Our target was a DUF2442 domain-containing protein from unclassified Gammaproteobacteria.

Target sequence: MIAKVQDLKISASHEGIAEVLLTIKHDNGGLTQVPLDYFAITSLMESCQVESIEGIVGTEWDKVRDAIESSHNR

Starting antibody Fv, with each chain numbered sequentially: VH: QVQLVQSGAEVKKPGASVKVSCKASGYTFTRYNISWVRQAPGQGLEWMGVIWYGGVTQYAQKLQGRVTMTTDTSTSTAYMELRSLRSDDTAVYYCARFGWFDSPVWGQGTTVTVSS VL: DIQMTQSPSSLSASVGDRVTITCRASEDVSIDLSWYQQKPGKAPKLLIYAASKLATGVPSRFSGSGSGTDFTLTISSLQPEDFATYYCQQLFPLFTFGQGTKLEIK

Predicted structure:
């Protein structure tokens, strides 16, 4: 029952780096939005073993959180 | 040295607005979120909302419509504005940088007093 | 918003006692749960992160356990400096707090 990525939206980058806005769906149907910078999205794609950003849909929150935290070391 | 330094105490009348600043130093401001947390006298910690890099915000449901959080990346400063103040908005207001696996960083707190 | 409910709201204990405080989340929050200590006039201090990991510089008498919805903070041998209010906080991915547990030293 952990929250999962329901959707994503790629937005215009302000320094030539794409940003991705994830929509996280909670068990109760609530939605929260979490932005990822380049470093976080790269870490998340690596951990999900996907080559396109759309492959992140359905990913559990744990992987998103780990990607955010690991990206702070880059 | 990671640091969050907040603006000074405020005294306001009911119906007014308050805007508290939170200046960050010692880290890459644009890579982290900032939350705002308040604590009324003798009460617990109340999370008010978060602003992420890029300006994405999420507010506590009870404050929706009354609060606005912004950042100025050129000065590494976050702002929280609370409108239509009531006496039960009297509290110490903190900014904080939260993470999942290591130390949060808290500002020193800003006392806001709402009285007639 | 996720509701975080702590129990008890307050308790009194003696130096040397084992103290247990619980926190229940209204949804499964995985391990994304922190514990804080707060003394009057001070900002909260992190004790435990990721449900069970001891924060840097925190004495080993503090421990945390749990996952999902039920979490526990334990102080194995209470010291005089441990009187404070304790809060749990979920980080899933928002950051709401429990109502607090006031620990008084007798």
């Amino acid at each position: 029952m952990i929250a999962k990525v329901q959707d994503l939206k790629i937005s215009a980058s302000h320094e030539g780096i794409a940003e991705v806005l994830l929509t996280i769906k909670h068990d109760n149907g609530g939605l929260t939005q979490v932005p990822l910078d380049y470093f976080a999205i790269t870490s998340l794609m690596e951990s999900c073993q996907v080559e396109s950003i759309e492959g992140i849909v359905g990913t559990e929150w744990d992987k998103v959180r780990d990607a955010i935290e690991s990206s702070h070391n880059r | 040295q990671v640091q969050l330094v907040q603006s000074g105490a405020e005294v306001k009348k009911p119906g007014a607005s308050v805007k508290v600043s939170c200046k960050a130093s010692g880290y890459t401001f644009t890579r982290y979120n900032i939350s705002w947390v308040r604590q009324a006298p003798g009460q617990g910690l109340e999370w008010m909302g978060v602003i992420w890099y890029g300006g994405v915000t999420q507010y506590a449901q009870k404050l929706q419509g009354r609060v606005t959080m912004t950042t100025d990346t050129s000065t590494s400063t976050a702002y929280m504005e609370l409108r239509s103040l009531r006496s039960d908005d009297t509290a110490v207001y903190y900014c904080a940088r939260f993470g999942w696996f290591d130390s949060p960083v808290w500002g020193q707190g800003t006392t806001v007093t709402v009285s007639s | 918003d996720i509701q975080m409910t702590q129990s008890p709201s307050s308790l009194s204990a003696s130096v040397g006692d084992r103290v247990t405080i619980t926190c229940r989340a209204s949804e499964d929050v995985s391990i994304d749960l922190s514990w804080y200590q707060q003394k009057p006039g001070k900002a909260p201090k992190l004790l435990i992160y990721a449900a069970s990991k001891l924060a840097t510089g925190v004495p080993s008498r503090f421990s945390g356990s749990g996952s999902g919805t039920d979490f526990t903070l334990t102080i194995s041998s209470l010291q005089p400096e441990d009187f404070a209010t304790y809060y749990c906080q979920q980080l899933f991915p928002l950051f709401t707090f429990g109502q607090g547990t006031k620990l008084e030293i007798k």

All the structures and binding outcomes here were predicted by computer, not measured.

## Variant 1: light F92L

We began with light F92L, and predicted binding was much weaker. Light Phe92 had rested against target Ile2, Ala3, His26 and Trp61. With leucine, the antibody could not be placed reliably, so perhaps a shorter, branched side chain fitted this largely hydrophobic patch poorly.

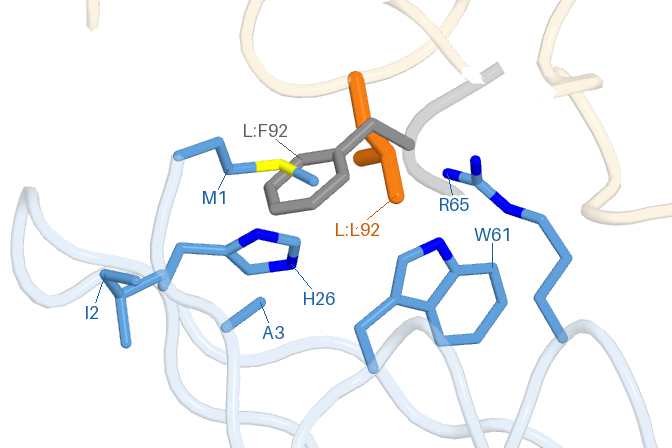
Light F92L, with the old side chain gray, the new one orange, and target residues including Ile2, Ala3, His26 and Trp61 blue. Throughout, dashed lines are the polar contacts of just the one model drawn; only those that persist from model to model count as bonds in the text.

## Variant 2: heavy Y53N

Heavy Y53N ranked lower than the parent, our best design so far and still the starting sequence. Tyrosine had lain along target Pro35, Leu36 and Asp37, hydrogen bonding to that stretch of backbone. Asparagine bonded to target Glu19 instead, apparently too little compensation in this setting.

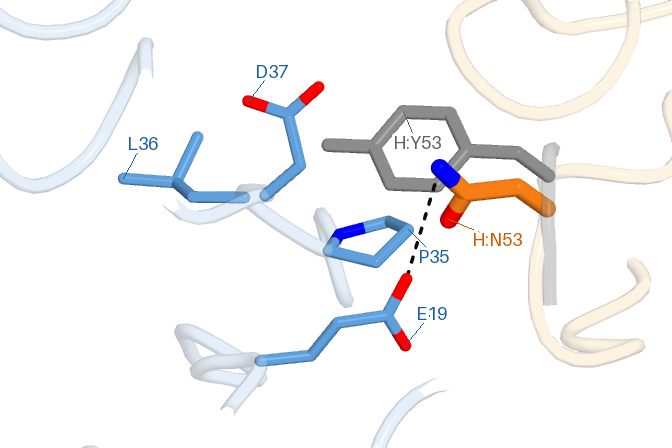
Heavy Y53N beside target Glu19, Pro35, Leu36 and Asp37.

## Variant 3: heavy V56Y

With heavy V56Y, predicted affinity was essentially unchanged, and the parent stayed. The larger ring covered target Leu21 and Pro35, just as valine had, while heavy Tyr53 lost its hydrogen bond to the backbone of target Asp37.

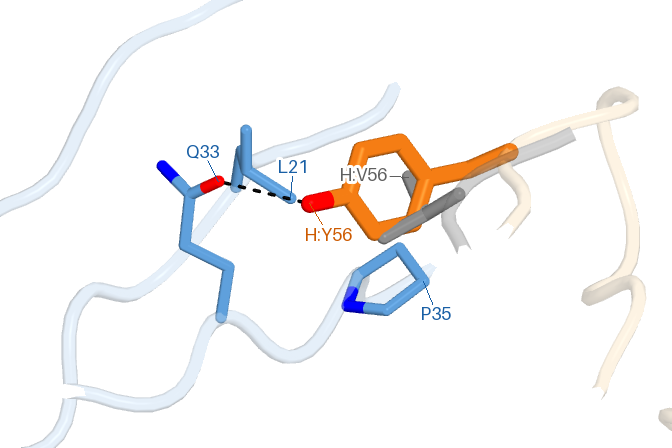
Heavy V56Y with target Leu21, Gln33 and Pro35.

## Variant 4: light F92M

Light F92M was predicted to strengthen binding and became the parent. Methionine kept the contacts with target Ile2, Ala3 and Trp61 but let go of His26, while light Asp28 settled against target Met1. Why might methionine differ from leucine? Its longer, flexible, unbranched chain may have adapted better to this surface.

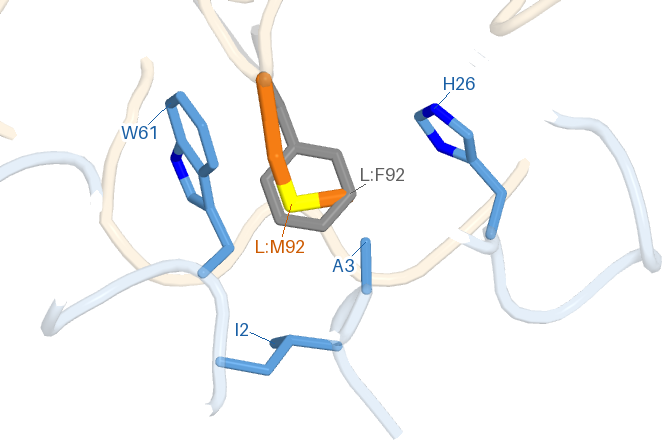
Light F92M among target Ile2, Ala3, His26 and Trp61.

## Variant 5: light D32E

Next came light D32E, which ranked far lower. Glutamate preserved the salt bridge to target Arg65 and no longer sat near the like charge of Asp62. But it merely leaned on target Trp61, where aspartate had hydrogen bonded, and light Ser30 lost its bond to target Asp62. One extra methylene seemed enough to upset this polar network.

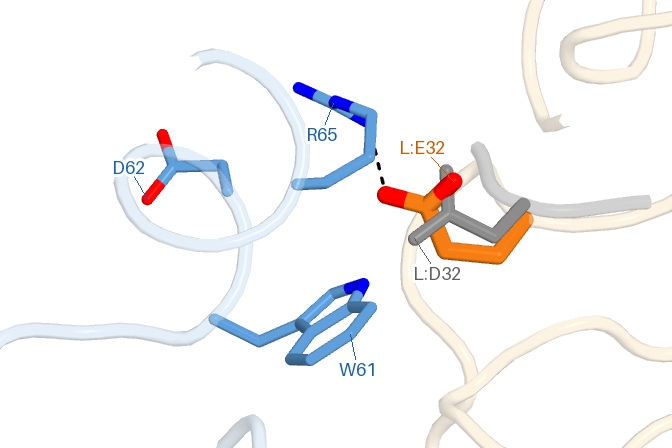
Light D32E with target Trp61, Asp62 and Arg65.

## Variant 6: heavy Y32H, light S30I

Together, heavy Y32H and light S30I were predicted to impair binding severely. In the parent, heavy Tyr32 lay against target His72, while light Ser30 touched target Ile2 and hydrogen bonded to Asp62. Isoleucine had no hydroxyl for that bond, but no dependable complex emerged, and either mutation could have been responsible.

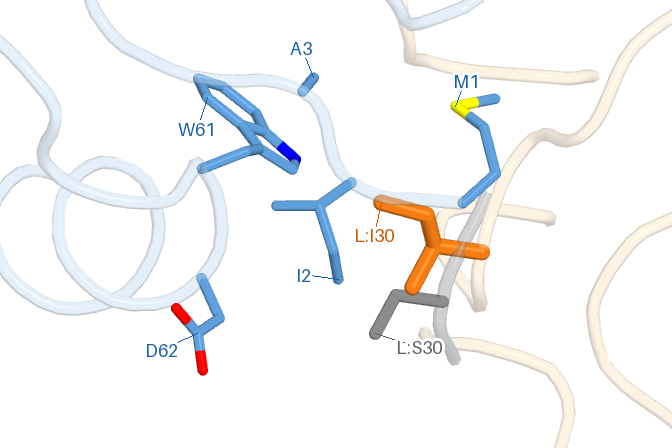
Light S30I near target Ile2, Trp61 and Asp62.

## Variant 7: heavy G55L, light M92Y

Predicted affinity was lower when heavy G55L accompanied light M92Y. Tyrosine retained methionine's contacts with target Ile2, Ala3 and Trp61, even adding a hydrogen bond to the Ala3 backbone. Leucine, like glycine, only grazed target His14, and neighboring heavy Val56 lost touch with target Leu21. These contacts did not reveal which mutation carried the cost.

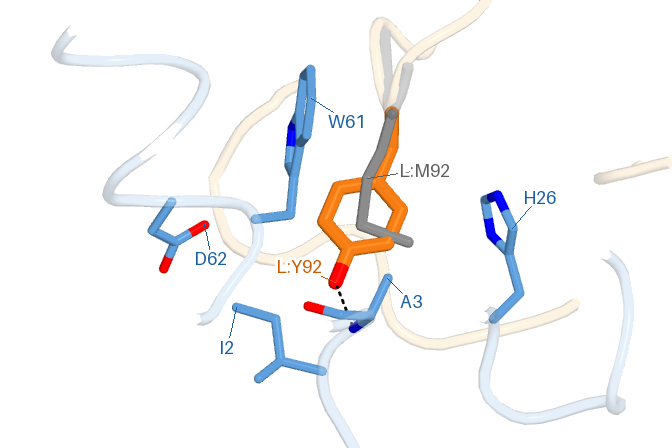
Light M92Y beside target Ile2, Ala3 and Trp61.

## Variant 8: light L91Y

Light L91Y was predicted to weaken binding sharply. Leucine had just brushed target Trp61, and tyrosine found no lasting partner. Elsewhere, heavy Phe101 gained target Ile68, but heavy Arg31 lost contacts with target Phe39, Ser71 and His72. The bulkier ring may have acted indirectly, by disturbing the antibody's loops.

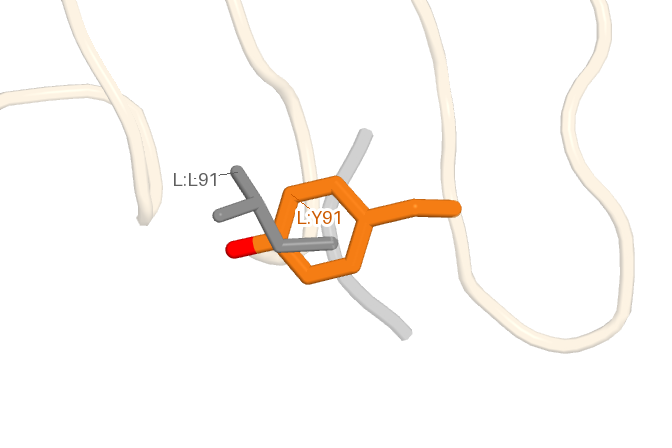
Light L91Y, with no target residue near enough to show.

## Variant 9: heavy Y32W, light S30N

The pairing of heavy Y32W with light S30N ranked far lower. The binding geometry became too uncertain to tell what replaced tyrosine's contact with target His72 or serine's with Ile2 and Asp62. Again, at least one of these positions seemed sensitive to side-chain shape.

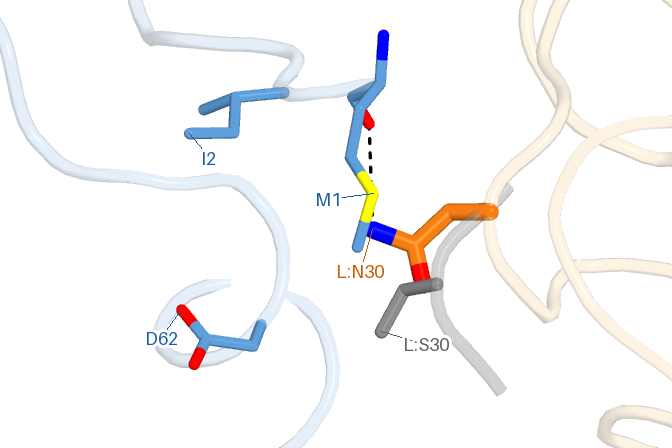
Light S30N with target Met1, Ile2 and Asp62.

## Variant 10: heavy Q58N

With heavy Q58N, predicted affinity was higher, and this mutation joined light F92M in the parent. Asparagine kept glutamine's hydrogen bond to the backbone of target Gln33 while giving up the packing against that residue. No new contact explained the gain, though a shorter amide might have been easier to hold in place.

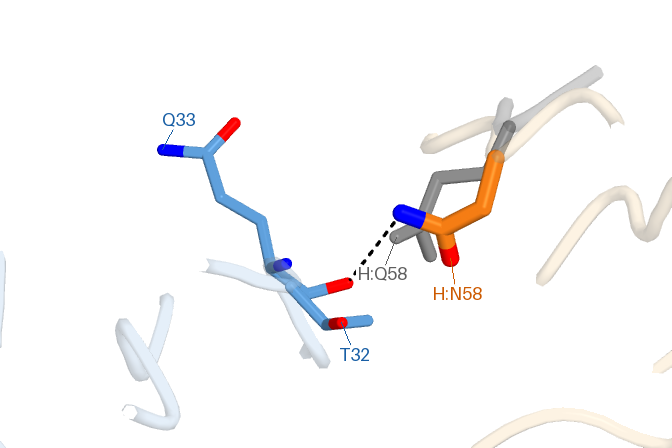
Heavy Q58N beside target Thr32 and Gln33.

## Variant 11: heavy R31F, G54D

Heavy R31F and G54D together made predicted binding far weaker. In the parent, the backbone of heavy Arg31 bonded to target His72, and heavy Gly54 had no consistent partner. The variant gave no trustworthy arrangement, leaving the loss of arginine's polar side chain and of glycine's flexibility as possible causes.

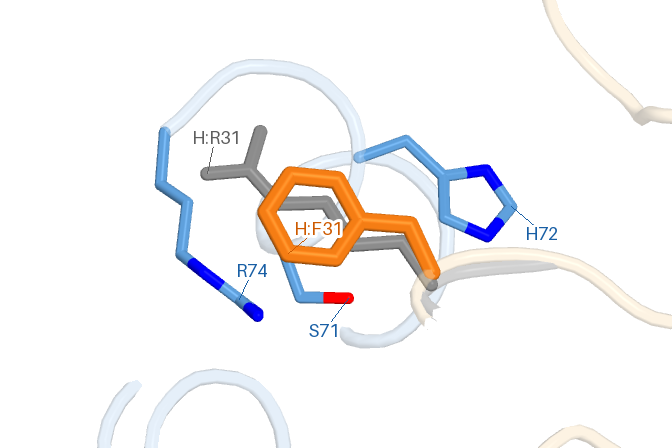
Heavy R31F laid onto the parent's pose, near target Ser71, His72 and Arg74.

## Variant 12: heavy G99S

Heavy G99S ranked about level with the parent and was not kept. Serine, like glycine, hardly reached target Glu69. The backbone of heavy Phe101 gained a hydrogen bond to that glutamate, while light Asp28 lost its bond to the backbone of target Met1, perhaps an even trade.

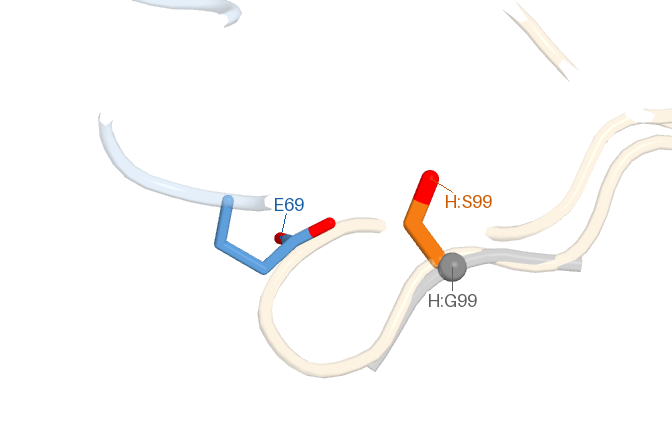
Heavy G99S near target Glu69.

## Variant 13: heavy Y53N, V56Y

Heavy Y53N and V56Y then returned as a pair, which was predicted to improve binding and became the parent. Heavy Asn53 gave up tyrosine's hold along target Pro35 to Asp37 but hydrogen bonded to Asp37. Heavy Tyr56 kept target Leu21 and Pro35 and added packing and a hydrogen bond with Gln33. Heavy Gly54 also bonded to target His14, backbone to backbone.

Remember that, singly, Y53N had ranked lower and V56Y about level. Shrinking one side chain may have let the loop accommodate the other, although the parent had also acquired light F92M and heavy Q58N since then.

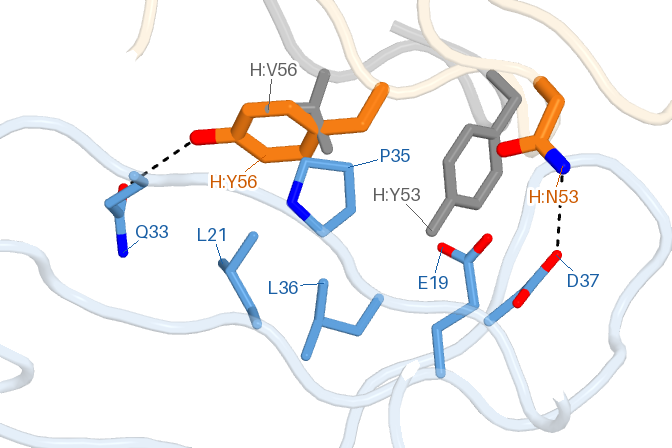
Heavy Y53N and V56Y with target Leu21, Gln33, Pro35 and Asp37.

## Variant 14: heavy Y32K, G99V

Predicted binding scarcely moved with heavy Y32K and G99V, so the parent remained. Lysine replaced tyrosine's packing against target His72 with a hydrogen bond to its backbone, while valine only skimmed target Glu69 and His72. In this combination, at least, heavy position 32 did not seem to need a ring.

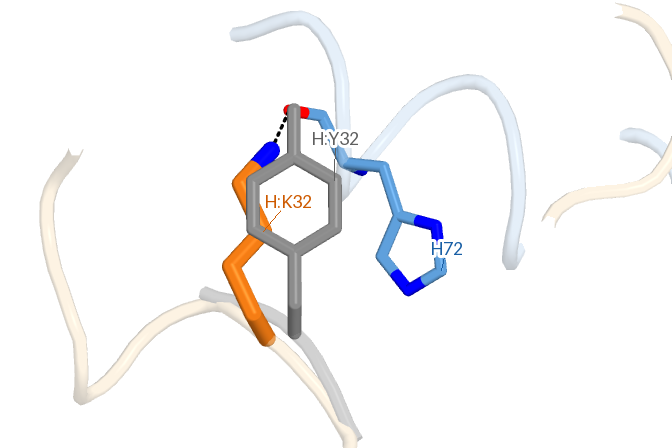
Heavy Y32K beside target His72.

## Variant 15: heavy R31L

Heavy R31L left predicted affinity much lower. Arginine had lain against target Phe39 and hydrogen bonded to the backbones of Ser71 and Arg74. Leucine met target Glu19 instead as the antibody shifted, separating heavy Tyr32 from target His72 and heavy Trp52 from target Val34 and Pro35. Arginine had probably helped anchor the whole orientation.

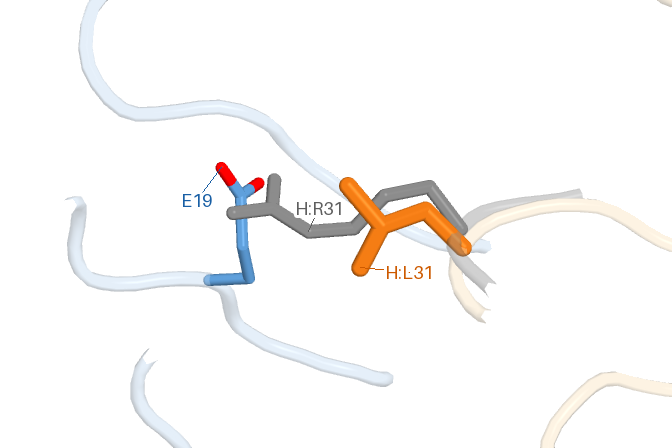
Heavy R31L near target Glu19, with the parent laid onto the new pose.

## What the predictions favored

The best design was variant 13, carrying light F92M and heavy Y53N, V56Y and Q58N. Its predicted binding was far stronger than the starting antibody's, with a confidently modelled interface.

Final sequence: VH: QVQLVQSGAEVKKPGASVKVSCKASGYTFTRYNISWVRQAPGQGLEWMGVIWNGGYTNYAQKLQGRVTMTTDTSTSTAYMELRSLRSDDTAVYYCARFGWFDSPVWGQGTTVTVSS VL: DIQMTQSPSSLSASVGDRVTITCRASEDVSIDLSWYQQKPGKAPKLLIYAASKLATGVPSRFSGSGSGTDFTLTISSLQPEDFATYYCQQLMPLFTFGQGTKLEIK

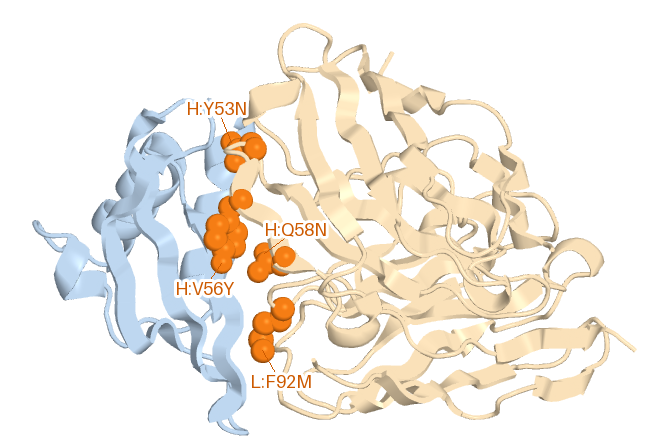
The final complex, with the target pale blue, the binder pale orange and the mutated side chains as orange spheres.

So what did this target want? On the light chain, the predictions favored flexible, hydrophobic Met92 against target Ile2, Ala3 and Trp61. Beside it, they favored short polar side chains: light Asp32 bonding to target Trp61 and Arg65 and, less certainly, light Ser30 bonding to target Asp62.

On the heavy chain, they favored long, polar Arg31 at target Phe39, Ser71 and Arg74. Along the target stretch from Gln33 to Asp37, they preferred a short amide at heavy 58, and another at 53 when paired with tyrosine at 56. Heavy Trp52 covered target Val34 and Pro35, and heavy Trp100 and Phe101 met the target helix at Arg65 and Glu69, though these aromatics were never varied.

The predictions argued against leucine at heavy 31 or light 92, tyrosine at light 91, and lengthening the acid at light 32, even with its charge preserved.